# Fitting a minibinder to ribosome hibernation promoting factor

The binder covers a mostly helical surface of ribosome hibernation promoting factor, where a proline and two tyrosines lie among charged side chains, next to a short acidic loop. All structures and effects on binding described here come from computation, with no experiment behind them.

Target sequence: MQINLTGHHVDITEPLRGYVDTKFARLERHLDHVINAHVILSVEKLRQKAEATLLINGTSVFADAVHEDMYAAIDGLVDKLDRQVIKYKEKRQSYRGGKGVTESDSDDESLAN

Starting binder, 63 residues: EDKIERYLRTLTIEQLENEMEMLAKQAKRTDSDDAREWKIKIYNMARRVLAEKKAEEAAAANQ

Co-folded model of the target and the binder:
Amino acid sequence: MQINLTGHHVDITEPLRGYVDTKFARLERHLDHVINAHVILSVEKLRQKAEATLLINGTSVFADAVHEDMYAAIDGLVDKLDRQVIKYKEKRQSYRGGKGVTESDSDDESLAN
Amino acid sequence: EDKIERYLRTLTIEQLENEMEMLAKQAKRTDSDDAREWKIKIYNMARRVLAEKKAEEAAAANQ
């Protein structure tokens, strides 16, 4: 996965870049065809904001999160992206579970991590 | 991780000490386990690099 990390009024230090890389690498383990991630880190008054757009097999997924600590904002961002990725995988595998397996029991769409 | 260590080596002793103080404060205040672990990891790297820089300075002063 190619990660384009941009700071808007935020200094992108190597420790910060490394945290982003590490968190997104864990996300990538659930994905087969992510080509690009565009990540923007910014500050809004007393809040740190992390946003990202993932390019997955011709589709894009977006999320953002805010927190007083940038590293925690990145955590929230990745959690939201992970949820979107699960929805994307369910859509790619989308078929109604015609065998009565899929309702609220345990299918990709209801599987929590 | 090697990139982070190389970055830390580009910092002055004062910059490293400031970074370590900030990391410790942030690690204490964060409610994120992953962020805390990461900051502690970087703190320990910085402490190691700081000790090496101080030893190098002492060795150079003795020559």

At the start, the binder's first helix rests I4 and Y7 against target E14 and P15. Binder loop residues T30, D31 and S32 hydrogen-bond to target D69, H67 and D75, respectively. The third helix lays W38 across target G18, Y19 and Y71, with salt bridges from binder D34 and K39 nearby. Each trial mutates the baseline, meaning the best design so far.

## The first and third helices

Trial 1 combines K to Q at position 3, Y to Q at position 7 and D to V at position 31. Predicted affinity is far lower. In the baseline, K3 grazes target E14, Y7 covers E14 and P15, and D31 hydrogen-bonds to target H67. The variant cannot be placed reliably, so its contacts are unknown and no single mutation can be blamed.

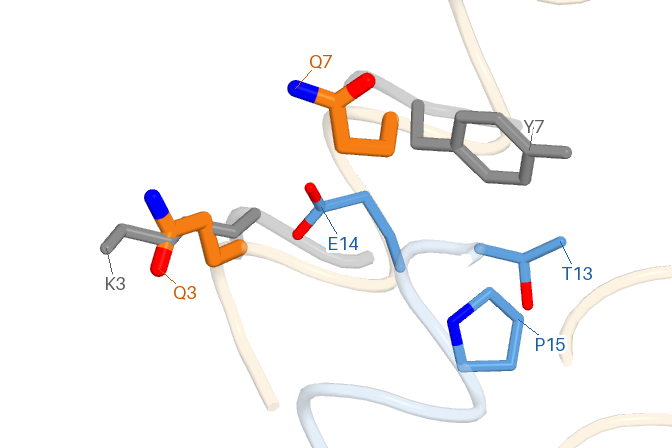
Y to Q at position 7 and K to Q at position 3 near target E14 and P15, with old side chains gray, new ones orange and target residues blue. Dashes in these pictures mark polar contacts in a single prediction; the text goes by what most predictions agree on, which may be fewer bonds.

Trial 2 makes Y to H at position 7, T to R at position 30 and W to I at position 38. It underperforms badly in silico, and no dependable pose emerges. Binder W38 normally hydrogen-bonds to the backbone of target P15, which an isoleucine side chain cannot do. That may matter, but so may altering Y7's packing or T30's bond to target D69.

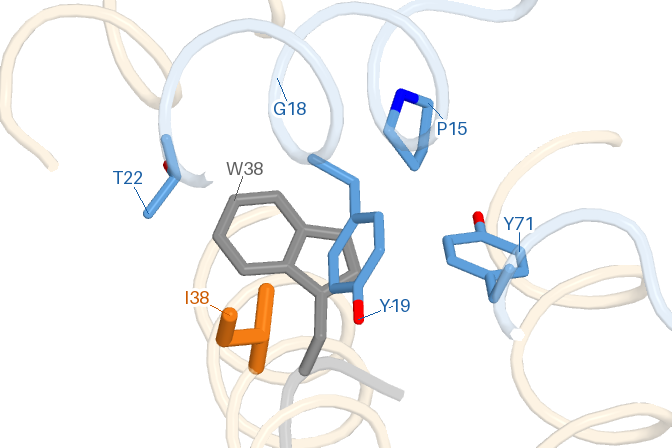
W to I at position 38, among target P15, G18, Y19 and Y71.

Trial 3 brings D to A at position 34, A to K at position 35, W to Y at position 38 and K to G at position 39. By the model, it is much less likely to bind, and its placement is uncertain. The mutations remove the charges pairing D34 with target K23 and R26, and K39 with target D69. Lysine may also crowd the space that A35 occupies against target Y19 and Y71.

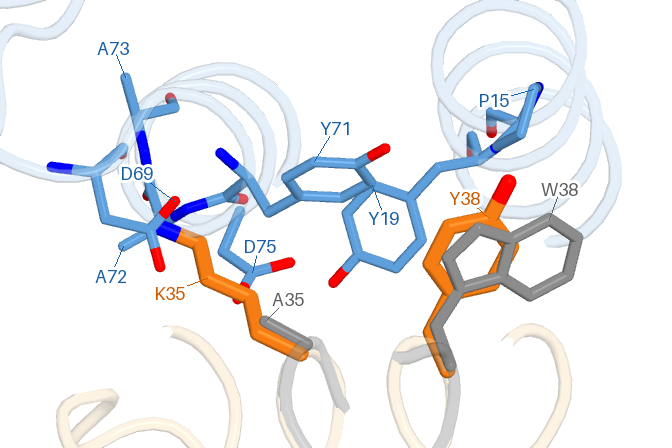
W to Y at position 38 and A to K at position 35, overlaid on the baseline pose near target P15, Y19 and Y71.

Trial 4 pairs Y to K at position 7 with D to L at position 31, and predicted affinity drops steeply. No trustworthy complex results. Losing the ring over target P15, the hydrogen bond to target H67, or both could be responsible.

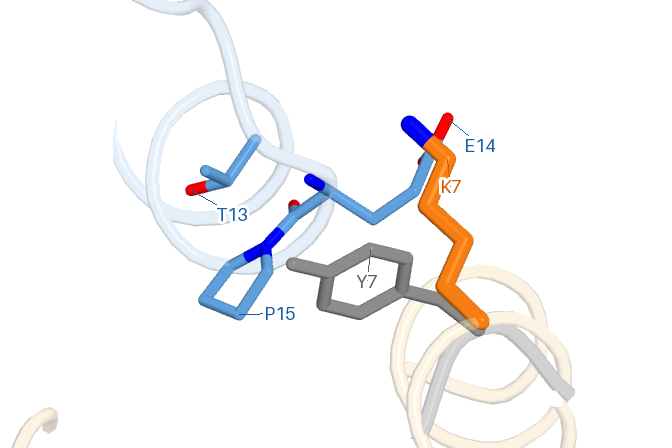
Y to K at position 7, overlaid on the baseline pose beside target E14 and P15.

Trial 5 tries Y to W at position 7, K to F at position 39 and I to V at position 42. Predicted affinity is about unchanged, so the starting design remains the baseline. Each new side chain keeps its predecessor's packing partners, but F39 gives up the salt bridge to target D69. Elsewhere, binder W38 trades contact with target Y71 for packing against P15, and binder D31 loses its bond to H67. Gains and losses may cancel.

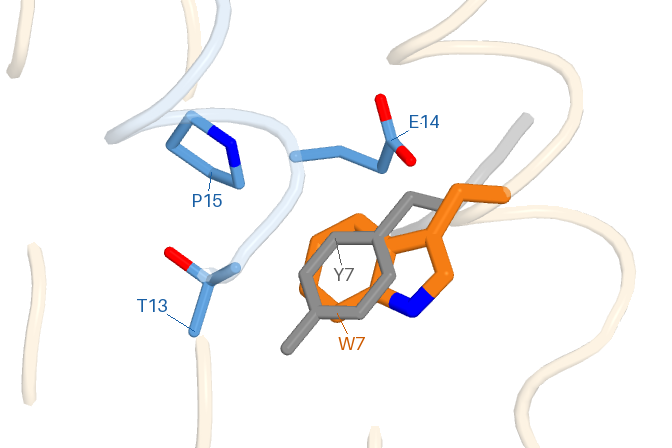
Y to W at position 7, beside target T13, E14 and P15.

Trial 6 changes only I to R at position 4. The variant is far less likely to bind, by the model. I4 nestles against target E14 and P15, whereas the arginine variant has no reliable pose. Although an acidic partner is close, this spot appears to need compact, nonpolar packing.

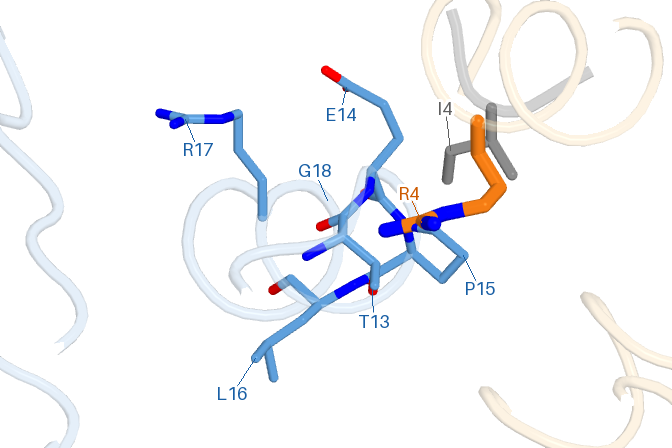
I to R at position 4, overlaid on the baseline pose near target E14, P15 and R17.

Trial 7 makes K to L at position 39. Predicted affinity is higher, and this becomes the baseline. Leucine surrenders the salt bridge to target D69 but stays against Y71, suggesting that a nonpolar neighbor for that ring is worth more than the charge pair. Other contacts shift too: binder L23 reaches target P15 as I4 and Y7 leave it, A35 settles against target Y19, and W38 parts from target Y71.

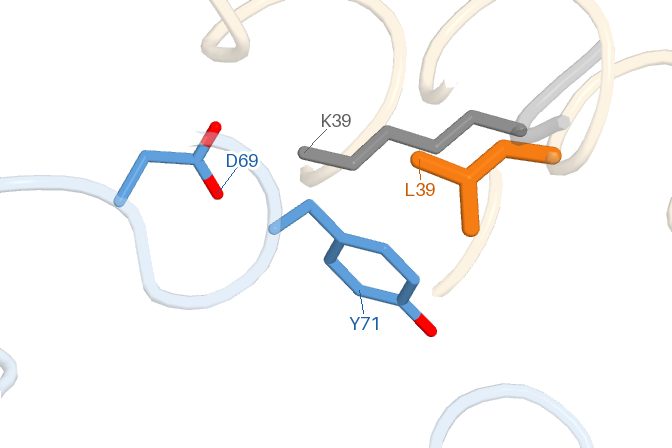
K to L at position 39, with target D69 and Y71.

## The binder's loop and the helical contacts

Trial 8, D to E at position 31, performs about the same in silico and is not kept. In the current baseline, D31 simply touches target H67. The longer glutamate adds a hydrogen bond to it, a reminder that an extra contact need not bring a gain.

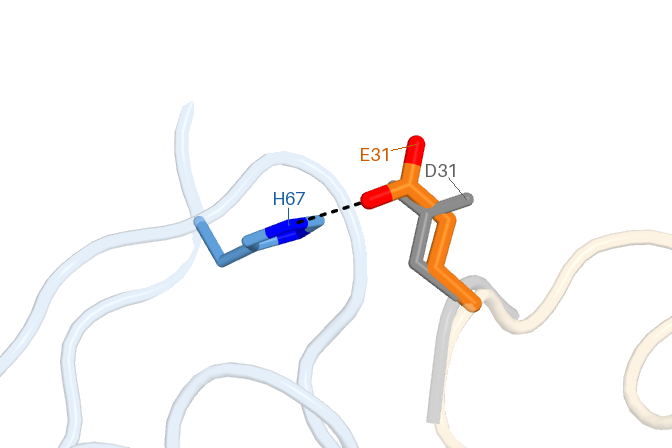
D to E at position 31, beside target H67.

Trial 9 combines E to F at position 19, D to N at position 31, D to A at position 34 and I to F at position 42. Predicted affinity is much lower, with no credible pose. Alanine cannot keep D34's salt bridge to target K23. The phenylalanines might also crowd target P15, which binder E19 skims and I42 touches, while the effect at target H67 is unknown.

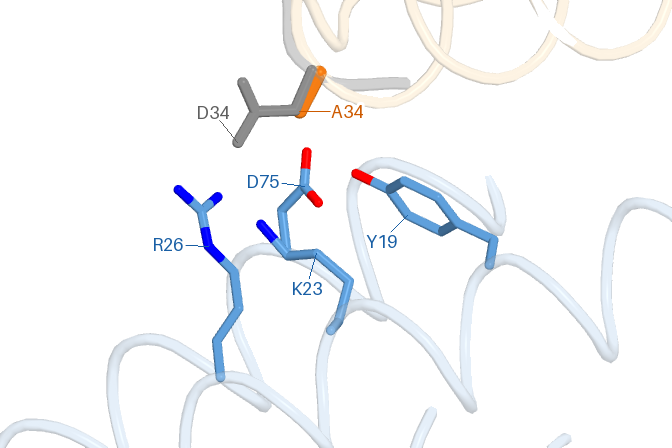
D to A at position 34, near target Y19, K23, R26 and D75.

Trial 10 introduces D to K at position 31, S to N at position 32 and A to R at position 35. It underperforms by a wide margin in silico, and its binding geometry is unresolved. Binder D31 meets target H67, S32 bonds to D75, and A35 tucks against Y19 and Y71. Larger residues, arginine especially, plausibly overfill this close approach.

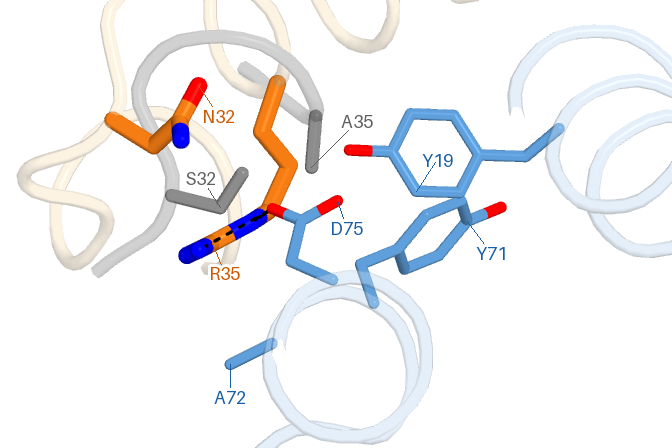
A to R at position 35 and S to N at position 32, near target Y19, Y71 and D75.

Trial 11 tests Y to W at position 7 alone. The design is more likely to bind, by the model, and W7 is carried forward. Where Y7 reaches only target E14, the broader indole also covers P15, and aromatic faces generally pair well with proline rings. Binder D31 also gains a backbone hydrogen bond to target D69. Trial 5 showed no such benefit, but had a different baseline and accompanying mutations.

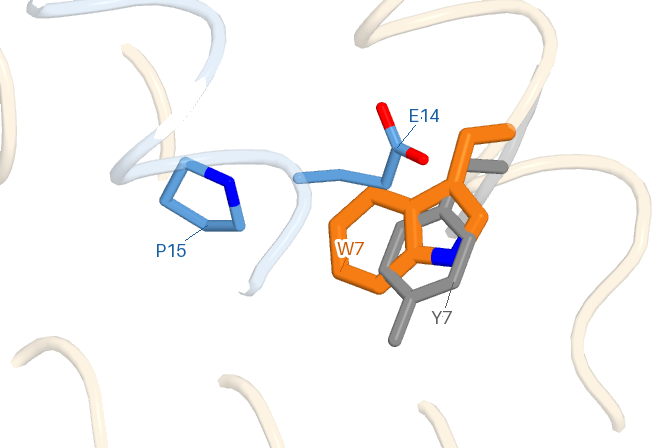
Y to W at position 7, with target E14 and P15.

Trial 12 joins E to M at position 1 with D to F at position 31. It outperforms the baseline in silico, and both mutations stay. F31 retains the contact with target H67 and the backbone bond to D69 while extending onto E68. Position 1 has no lasting target contact in either form, making the ring the likelier cause, though the trial does not isolate it.

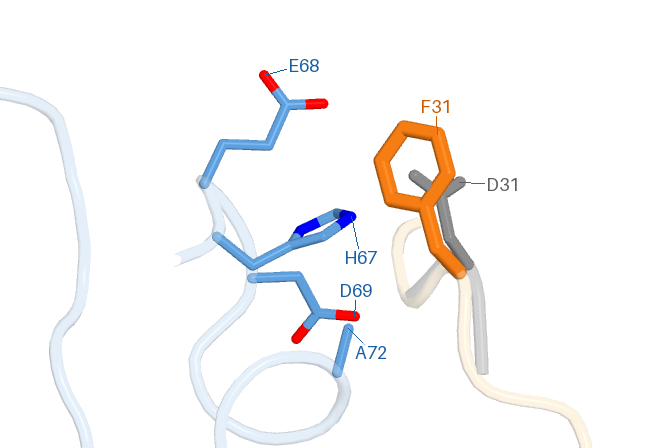
D to F at position 31, beside target H67, E68 and D69.

## Around the target's proline and tyrosines

Trial 13 makes D to S at position 2, K to R at position 3, K to M at position 25 and A to G at position 35. Predicted affinity rises, and all four enter the baseline. R3 gains a salt bridge to target E14, despite the like charge of target R17 nearby. G35 keeps the backbone bond to target Y19 but loses alanine's packing against Y19 and Y71. Positions 2 and 25 make no steady target contact. The salt bridge may help, but the credit belongs to the set.

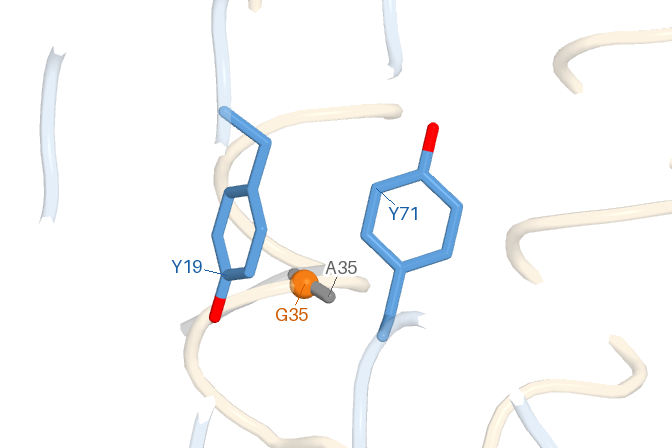
A to G at position 35, with target Y19 and Y71.

Trial 14 applies Q to D at position 26, K to Y at position 41 and I to V at position 42. By the model, binding is more likely, and the set is kept. Q26's faint touch on target Y71 and I42's contact with P15 disappear, while binder I4 returns to P15. None of the new residues steadily touches the target, so the contacts do not readily explain the gain.

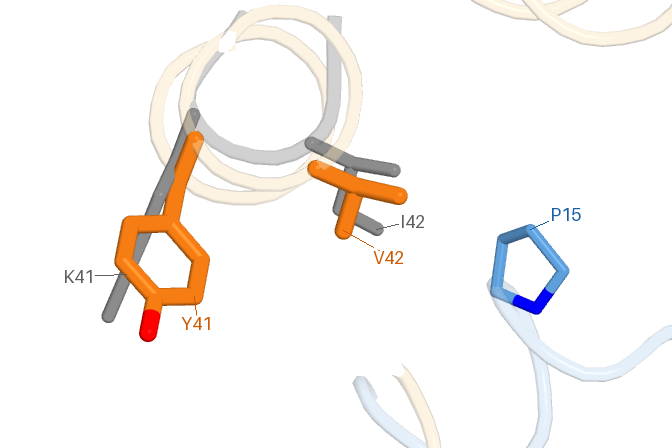
I to V at position 42 and K to Y at position 41, with target P15.

Trial 15 pairs L to F at position 23 with D to N at position 34. Predicted affinity falls sharply, leaving no reliable pose. Binder D34 leans on target Y19 and forms salt bridges with K23 and R26, though acidic D75 is close. Asparagine preserves the shape but removes the charge. Alternatively, phenylalanine may be too bulky where L23 meets target P15.

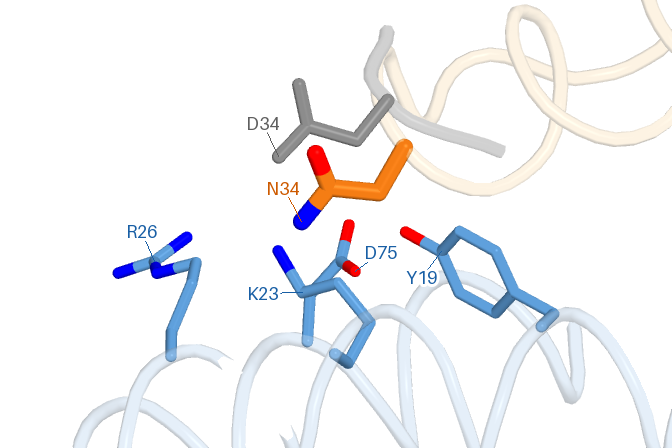
D to N at position 34, overlaid on the baseline pose near target Y19, K23, R26 and D75.

Trial 16 combines W to Y at position 7, D to M at position 34 and L to I at position 39. It greatly underperforms in silico and cannot be positioned with confidence. It shrinks the ring over target P15, removes the charge facing K23 and R26, and changes the branching beside Y71. Any of these could contribute.

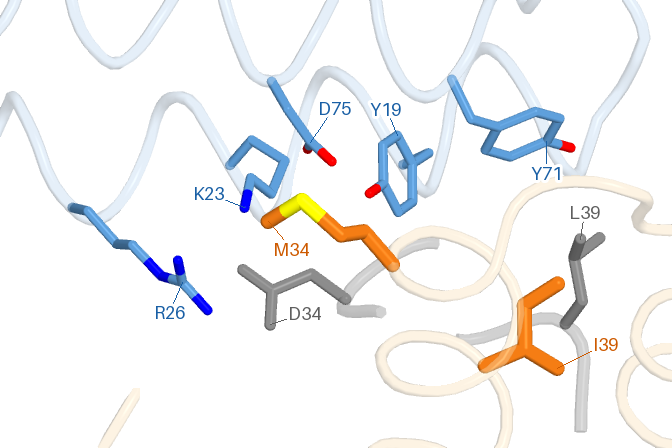
D to M at position 34 and L to I at position 39, near target K23, R26 and Y71.

## The whole interface

The best design comes from trial 14, with far higher predicted affinity than the start and a confidently modelled interface.

Final binder: MSRIERWLRTLTIEQLENEMEMLAMDAKRTFSDDGREWLIYVYNMARRVLAEKKAEEAAAANQ

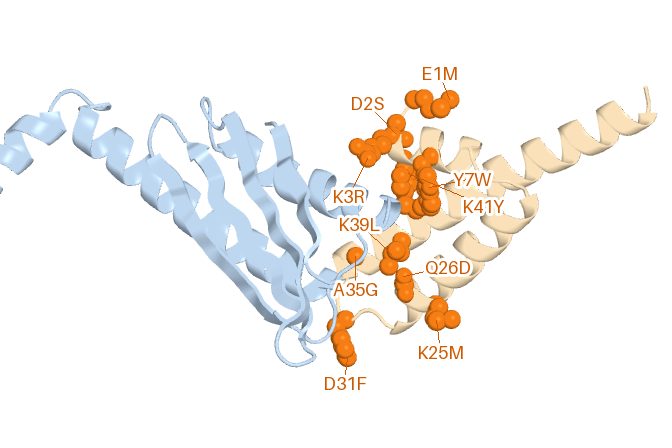
The final complex, with the target pale blue, the binder pale orange and side chains that differ from the start as orange spheres.

The predictions favor nonpolar cover for target P15, supplied by binder I4, W7 and L23, and a leucine at binder position 39 against target Y71. Single mutations support the choices at positions 4, 7 and 39. More tentatively, they favor phenylalanine at position 31 against target H67 and E68, arginine at position 3 near target E14, and a small alanine or glycine at position 35.

They also favor retaining binder W38 over target G18 and Y19, the small hydrogen-bonding T30 and S32, and acidic D34 facing target K23 and R26. Every variant replacing one of these fares far worse in silico, though always alongside other mutations. The clearest thing to avoid is arginine at position 4, followed by an uncharged residue at 34, a long basic one at 35, or a polar substitute for the large aromatic at 7.